The target is the exodeoxyribonuclease 7 small subunit.

Target sequence: MAAEKFEISLKKLEDAVNKLESGELSLEDSLKVFEEGIRHSAVCSRKLTEAQKKVELLLKQKDGSFSREEFLPDNDK

Starting binder: MDIERAKKEPKKPLKRLEKVAKRLARRLKKLAEKAEEREEEEEEEEEEEHHHHHHHHHHRNRLRFLIAMLANLFEKLMELEEMMEALD

Computed backbone of the complex, before any changes:
């Protein structure tokens, strides 16, 4: 499920890069294409965060040493 | 395709995204250089005042945003790759 939205966003990001690499865009048009493309990178970044949390949970179940109550080392340095 | 395949080879989509992100960073650097040159020219020629269309030529703020977003993406990629290695 999450992989579907990630792949869609990745393809759209690639499309934006292809347009930018064409070398035919004006400065303003290049910024617009980049801005549109970067929105898709934000989606990818959010999906990466979700995947990161799943990996953390798997590591906890596998090892049992990591807790959801994260340790917060105080002012140790 | 399948969820099981995504679990088996999660690094393929990450590697592809990393390659695309590197290409974007190259283009962003080039755009930043071009925008800097254009900004200097426009200040001397008053074309900067030309109008509402030139609002879209405030390139420094737009570039700053793009740089931040891309840097964030790279950070997430590196973090996730590190954690997936620990999972294996």
């Amino acid at each position: 499920m999450a992989a579907e939205k990630f792949e869609i966003s990745l393809k759209k990001l690639e499309d934006a890069v292809n347009k930018l690499e064409s070398g035919e865009l004006s400065l303003e048009d290049s910024l617009k294409v980049f801005e549109e493309g970067i929105r898709h990178s934000a989606v990818c970044s959010r999906k990466l965060t979700e995947a990161q949390k799943k990996v953390e949970l798997l590591l906890k179940q596998k090892d049992g040493s990591f807790s959801r109550e994260e340790f917060l080392p105080d002012n140790d340095k | 395709m399948d969820i099981e395949r995504a679990k088996k080879e999660p690094k393929k989509p990450l590697k592809r995204l990393e390659k695309v992100a590197k290409r974007l960073a190259r283009r962003l650097k080039k755009l930043a250089e071009k925008a800097e040159e254009r900004e200097e020219e426009e200040e001397e020629e008053e074309e900067e005042e030309h109008h509402h269309h030139h609002h879209h030529h405030h390139h420094r703020n737009r570039l700053r945003f793009l740089i931040a977003m891309l840097a964030n993406l790279f950070e997430k990629l590196m973090e996730l790759e590190e954690m997936m290695e620990a999972l294996d």

Every structure here is computed, and binding outcomes are inferred from those models rather than measured.

## Mutant 1

With L17P, L31N, K34E and L77K, predicted affinity decreases sharply from the starting design, which remains the current lead. The replaced leucines contact target Phe6, Leu10 and Cys44 (from position 17), Leu27 and Ser30 (from 31), and Leu48 (from 77). The mutant cannot be placed reliably. A helix-breaking proline and lost hydrophobic surface are both plausible causes.

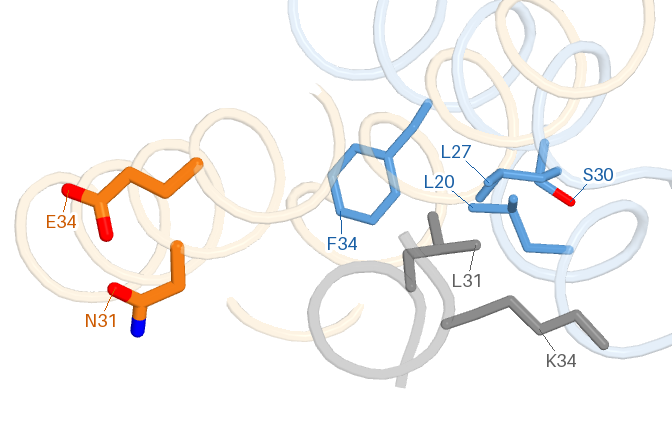
L31N and K34E overlaid on the earlier pose near target Leu27 and Ser30, with old side chains gray, new ones orange and target residues blue. The close-ups each come from a single predicted structure, whose polar contacts are dashed; the discussion ignores those that don't recur across predictions.

## Mutant 2

L24Q alone causes a large decrease in predicted affinity. Binder Leu24, in the first helix, rests against target Leu13, Val17 and Phe34, and with glutamine no dependable binding mode emerges. This greasy patch probably cannot satisfy a polar amide.

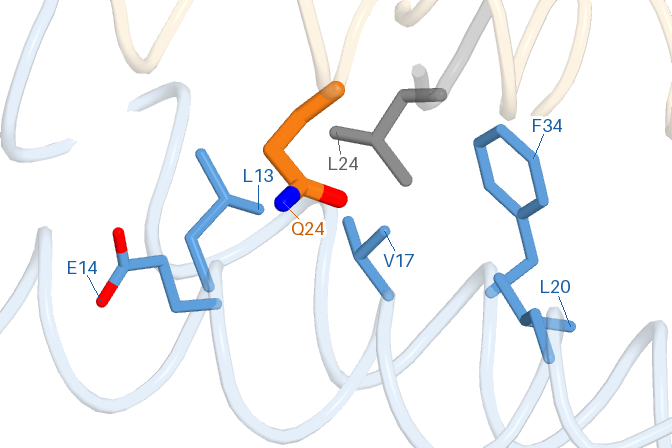
L24Q overlaid on the earlier pose, with target Leu13, Val17 and Phe34.

## Mutant 3

P10W, V20T and I67M together increase predicted affinity, and this mutant becomes the current lead. Where proline makes no lasting contact, binder Trp10 reaches target Phe6, Leu48 and Ala51. Binder Thr20 keeps target Leu13 and Glu14 but loses Leu10, while position 67 stays off the interface. The added aromatic surface may explain the gain, though no substitution is tested alone.

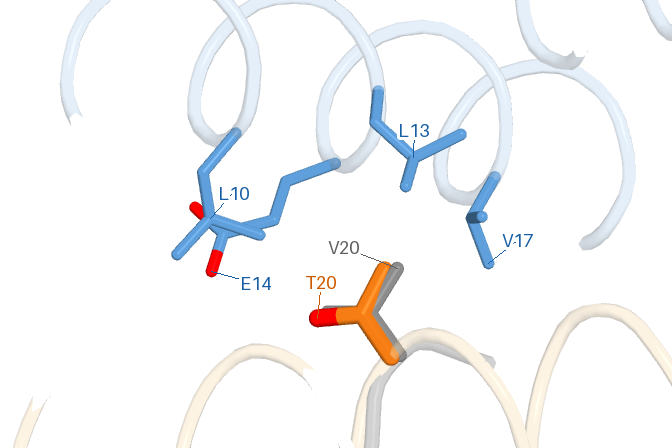
V20T beside target Leu10, Leu13 and Glu14.

## Mutant 4

R27L increases predicted affinity and joins the current lead. Leucine preserves arginine's contacts with target Leu20 and Glu21 and adds Val17. A compact hydrocarbon seems to suit this largely nonpolar stretch better than a long, charged side chain.

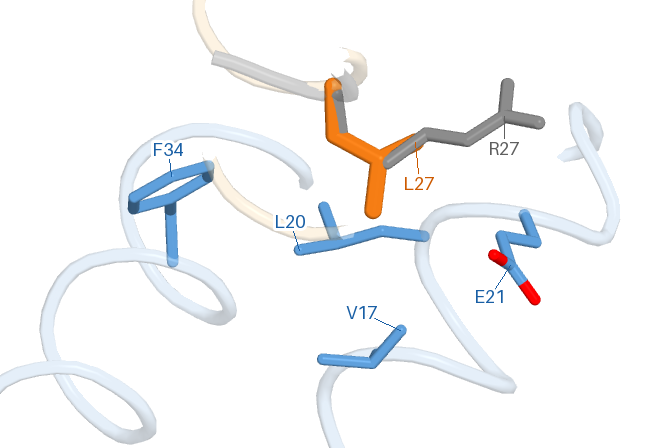
R27L with target Val17, Leu20 and Glu21.

## Mutant 5

Combining P13V, R23Y, L31R and L66E decreases predicted affinity greatly. Binder Tyr23 lacks arginine's hydrogen bond to target Asn18 and salt bridge to Glu21. Binder Arg31 and Glu66 bring charges to the hydrophobic surface around target Phe34, and the pose shifts. Any of these changes could contribute.

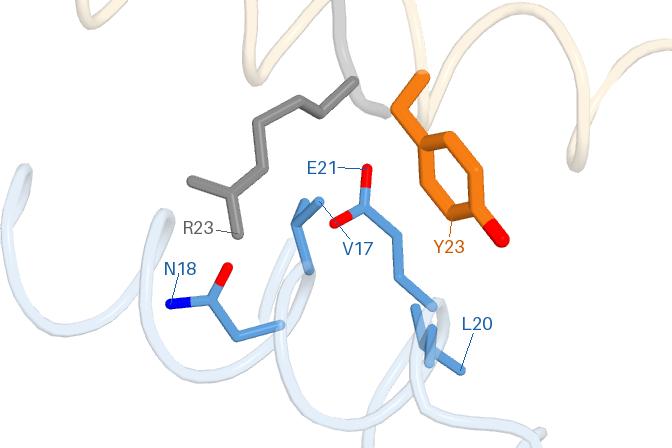
R23Y near target Val17, Asn18 and Glu21.

## Mutant 6

I3L, W10L and L77S produce a steep decrease in predicted affinity. Binder Leu10 retains target Ala51 but not the tryptophan's contacts with Phe6 and Leu48, suggesting that size matters here. Binder Leu3 loses target Leu59 and Lys62, and Ser77 removes nonpolar bulk from the second helix.

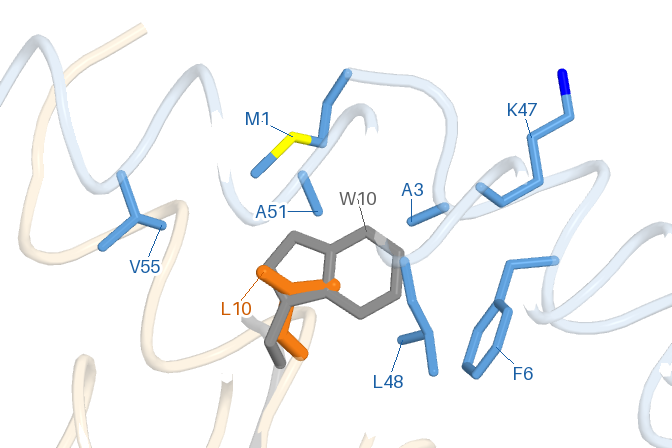
W10L among target Phe6, Leu48 and Ala51.

## Mutant 7

After L14I, L24S and K76R, predicted affinity decreases. Binder Ser24 still meets target Phe34 but loses Leu13 and Val17, again suggesting that this site needs a hydrophobic side chain. Binder Ile14 only grazes target Leu48, and Arg76 lacks lysine's hydrogen bond to target Thr49.

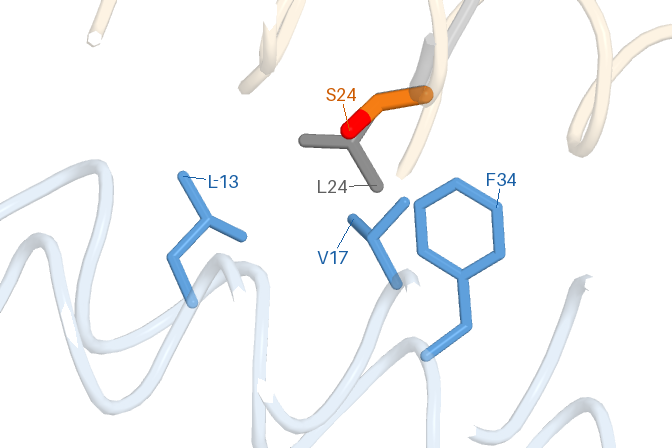
L24S facing target Leu13, Val17 and Phe34.

## Mutant 8

L77A by itself decreases predicted affinity steeply. Both leucine and alanine only brush target Leu48, so direct contact does not explain the result. Binder Leu17 loses target Cys44 and binder Leu80 loses target Leu48, hinting that bulk at position 77 supports the surrounding packing.

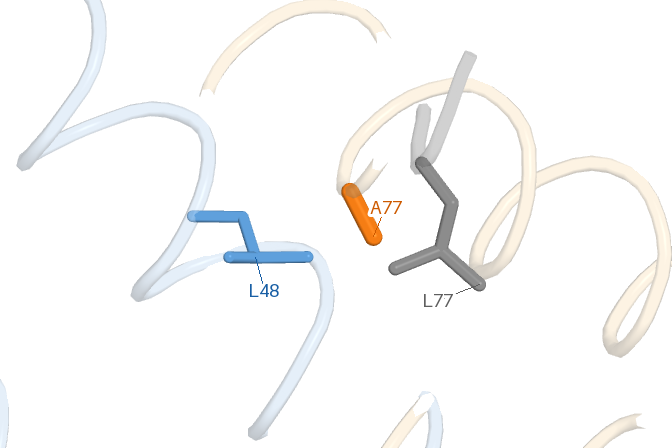
L77A next to target Leu48.

## Mutant 9

With R16T, L17I and A35Q, predicted affinity falls a long way. Binder Thr16 cannot reproduce arginine's salt bridges to target Glu7 and Glu14, and Gln35 has less contact with target Leu27 than alanine does. Binder Ile17 keeps the same partners, so lost charge pairing is a plausible, unisolated cause.

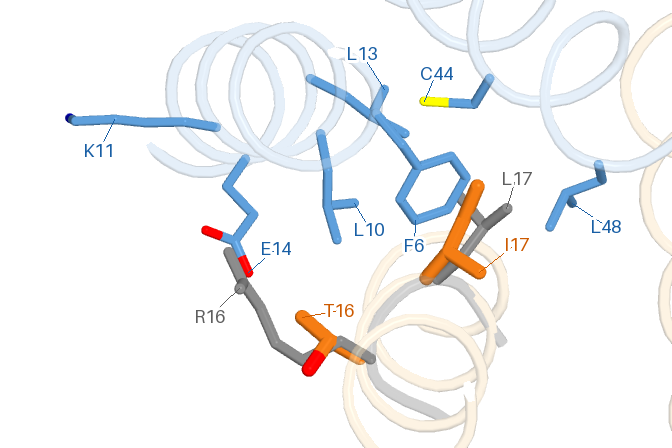
L17I and R16T with target Phe6, Leu10, Glu14 and Cys44.

## Mutant 10

L73Y decreases predicted affinity. Tyrosine engages target Ser41 more fully than leucine, but binder Thr20, Leu24 and Leu66 lose target Glu14, Leu13 and Ile38, respectively. The larger ring may gain its local contact at the expense of the wider fit.

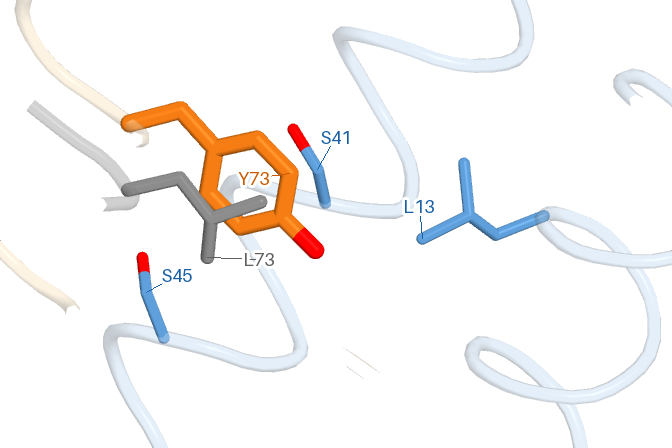
L73Y near target Ser41 and Ser45.

## Mutant 11

R26I, L27A and L77R bring a decrease in predicted affinity. Binder Ala27 reaches target Leu20 but no longer Val17 or Glu21, while position 26 has no stable partner either way. Binder Arg77 puts a charge near target Leu48, which may add to the cost.

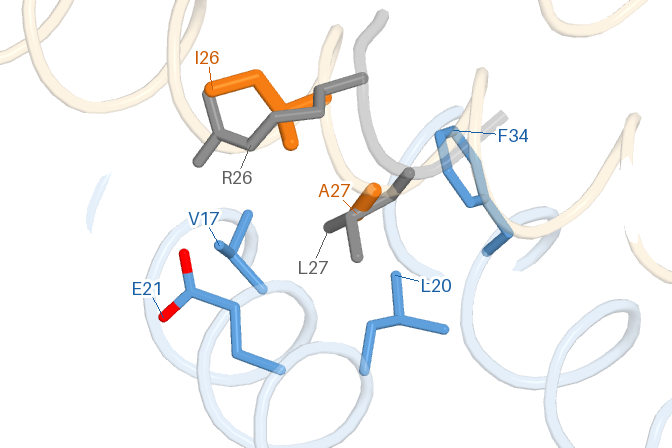
L27A and R26I with target Val17, Leu20 and Glu21.

## Mutant 12

When L28Y, H59N and R62N are combined, predicted affinity decreases. Binder Tyr28 maintains contact with target Phe34. However, binder Asn62 gives up salt bridges to target Glu28 and Glu35, and Asn59 loses histidine's hydrogen bond to that same Glu28. Short, neutral amides appear to serve this acidic region poorly.

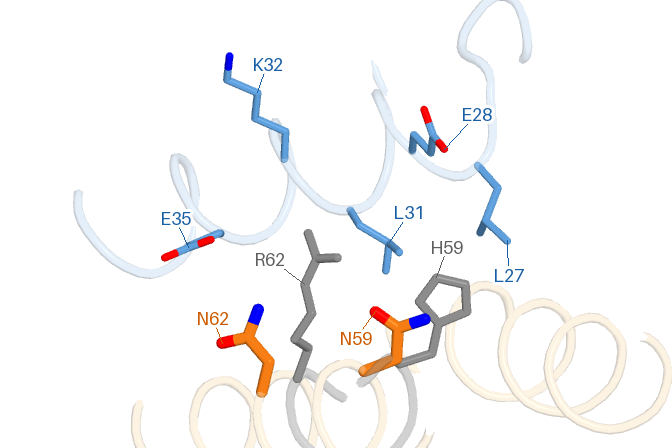
R62N and H59N near target Glu28, Leu31 and Glu35.

## Mutant 13

I3F, R62H, K76L and M83Y lead to a large decrease in predicted affinity. Binder His62 holds none of arginine's contacts, and Leu76 cannot hydrogen-bond to target Thr49. Binder Tyr83 trades target Val55 for Glu56, while Phe3 retains only target Leu59. Polar and nonpolar losses may both matter.

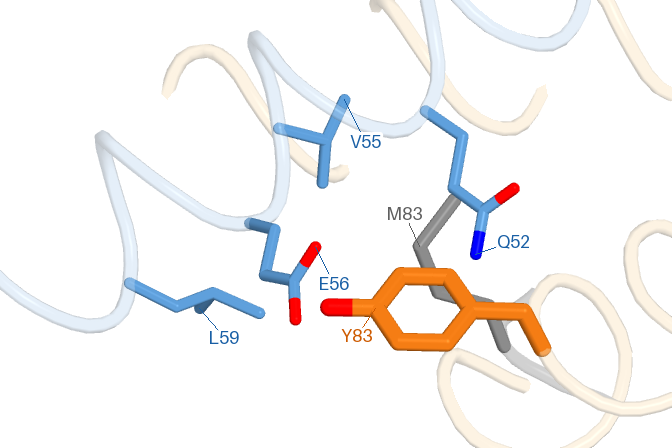
M83Y beside target Gln52, Val55 and Glu56.

## Mutant 14

With K34L, R62E and L87D, predicted affinity goes down. Binder Glu62 sits close to target Glu35, replacing salt bridges with likely repulsion. Near the end of the second helix, Asp87 loses leucine's contact with target Val55 and only skims Leu59, both poor partners for a carboxylate.

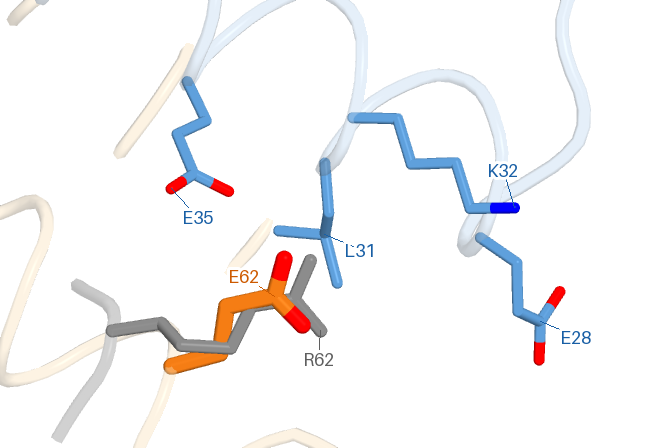
R62E with target Glu28, Leu31 and Glu35.

## Mutant 15

A35Y, H55R, L80F and M83V increase predicted affinity, and all enter the current lead. Binder Tyr35 keeps target Leu27, adds Leu31 and hydrogen-bonds to Glu28. Binder Phe80 adds target Ala51 to Leu48 and Gln52, Val83 adds target Glu56, and Arg55 has no persistent partner. The aromatic rings may fill spare room at opposite ends of the interface, but their individual shares are unknown.

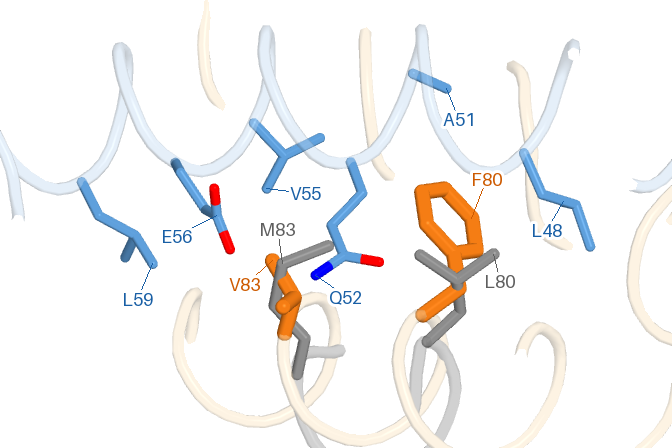
M83V and L80F along target Leu48, Ala51, Gln52 and Val55.

## Mutant 16

R62K, L66S and L77M leave predicted affinity essentially unchanged, so the current lead stands. Binder Lys62 preserves the salt bridge to target Glu35, and Met77 still meets target Leu48, both conserving the original chemistry. Binder Ser66 retains target Phe34 and Ile38, suggesting some tolerance for a small, uncharged residue there.

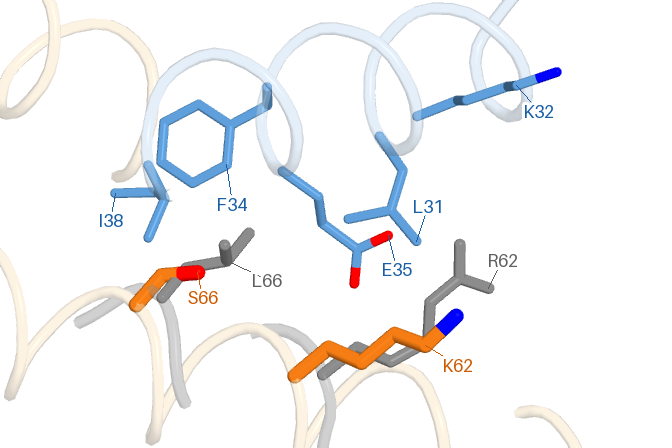
L66S and R62K near target Phe34, Glu35 and Ile38.

## Mutant 17

On adding A6L, H59Q and A86K, predicted affinity increases, making this the current lead. Binder Leu6 and Lys86 turn glancing contacts into firmer packing against target Val55 and Leu59, respectively, while Gln59 stays marginal. Longer side chains plausibly close gaps left by alanine, since even lysine has a hydrocarbon stem.

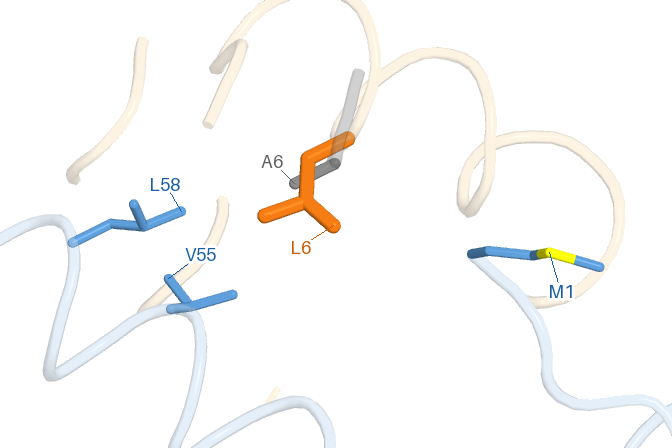
A6L with target Met1, Val55 and Leu58.

## Mutant 18

I3E, R5E and L28M decrease predicted affinity. Binder Glu3 gains a salt bridge to target Lys62, Met28 adds target Ile38, and position 5 stays out of contact, so these local changes do not explain the decline. Elsewhere, binder Tyr35 loses target Leu31 and its hydrogen bond to the backbone of target Leu27, which may contribute.

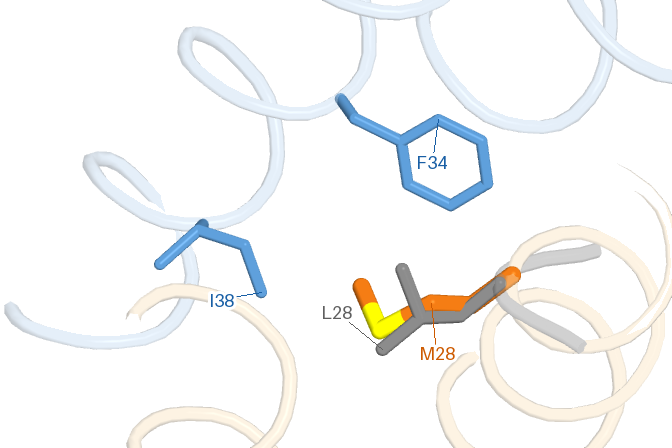
L28M beside target Phe34 and Ile38.

## Mutant 19

W10S, R38S and L87Y sharply decrease predicted affinity. Binder Ser10 abandons target Met1, Phe6, Leu48 and Ala51, and Ser38 loses target Leu27 and the salt bridge to Glu28. Binder Tyr87 keeps target Leu59 but not Val55. The serines are probably too short to stand in for the residues they replace.

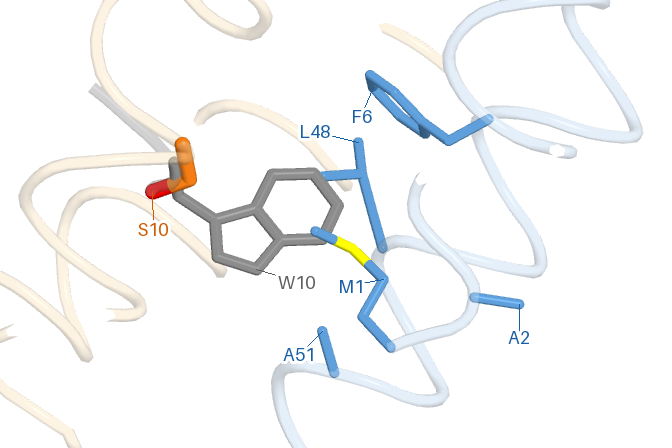
W10S with target Met1, Phe6, Leu48 and Ala51.

## What the predictions favor

Mutant 17 is the best design overall, with predicted affinity far above the start. It carries A6L, P10W, V20T, R27L, A35Y, H55R, H59Q, I67M, L80F, M83V and A86K.

Final binder: MDIERLKKEWKKPLKRLEKTAKRLARLLKKLAEKYEEREEEEEEEEEEEHHHHHRHHHQRNRLRFLMAMLANLFEKLMEFEEVMEKLD

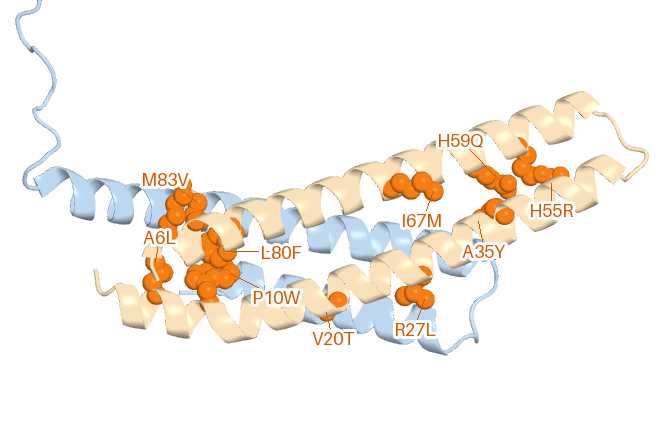
The final complex, with the target pale blue, the binder pale orange and side chains that differ from the start as orange spheres.

The predictions favor a long hydrophobic face across both binder helices. Single substitutions support leucine at positions 24 and 27, around target Val17, at 77, near target Leu48, and over tyrosine at 73. Combined substitutions suggest aromatics at binder positions 10, 35 and 80, and aliphatic side chains at 6, 17, 31, 83 and 87.

Alongside that face, the models favor positive charges at binder positions 16, 23, 38 and 62, paired with target Glu7 and Glu14, Glu21, Glu28 and Glu35, respectively. They argue against polar residues at binder position 24, shrinking 10, 27 or 77, acids at 62, 66 or 87, and proline at 17, although many of these warnings rest on substitutions made together.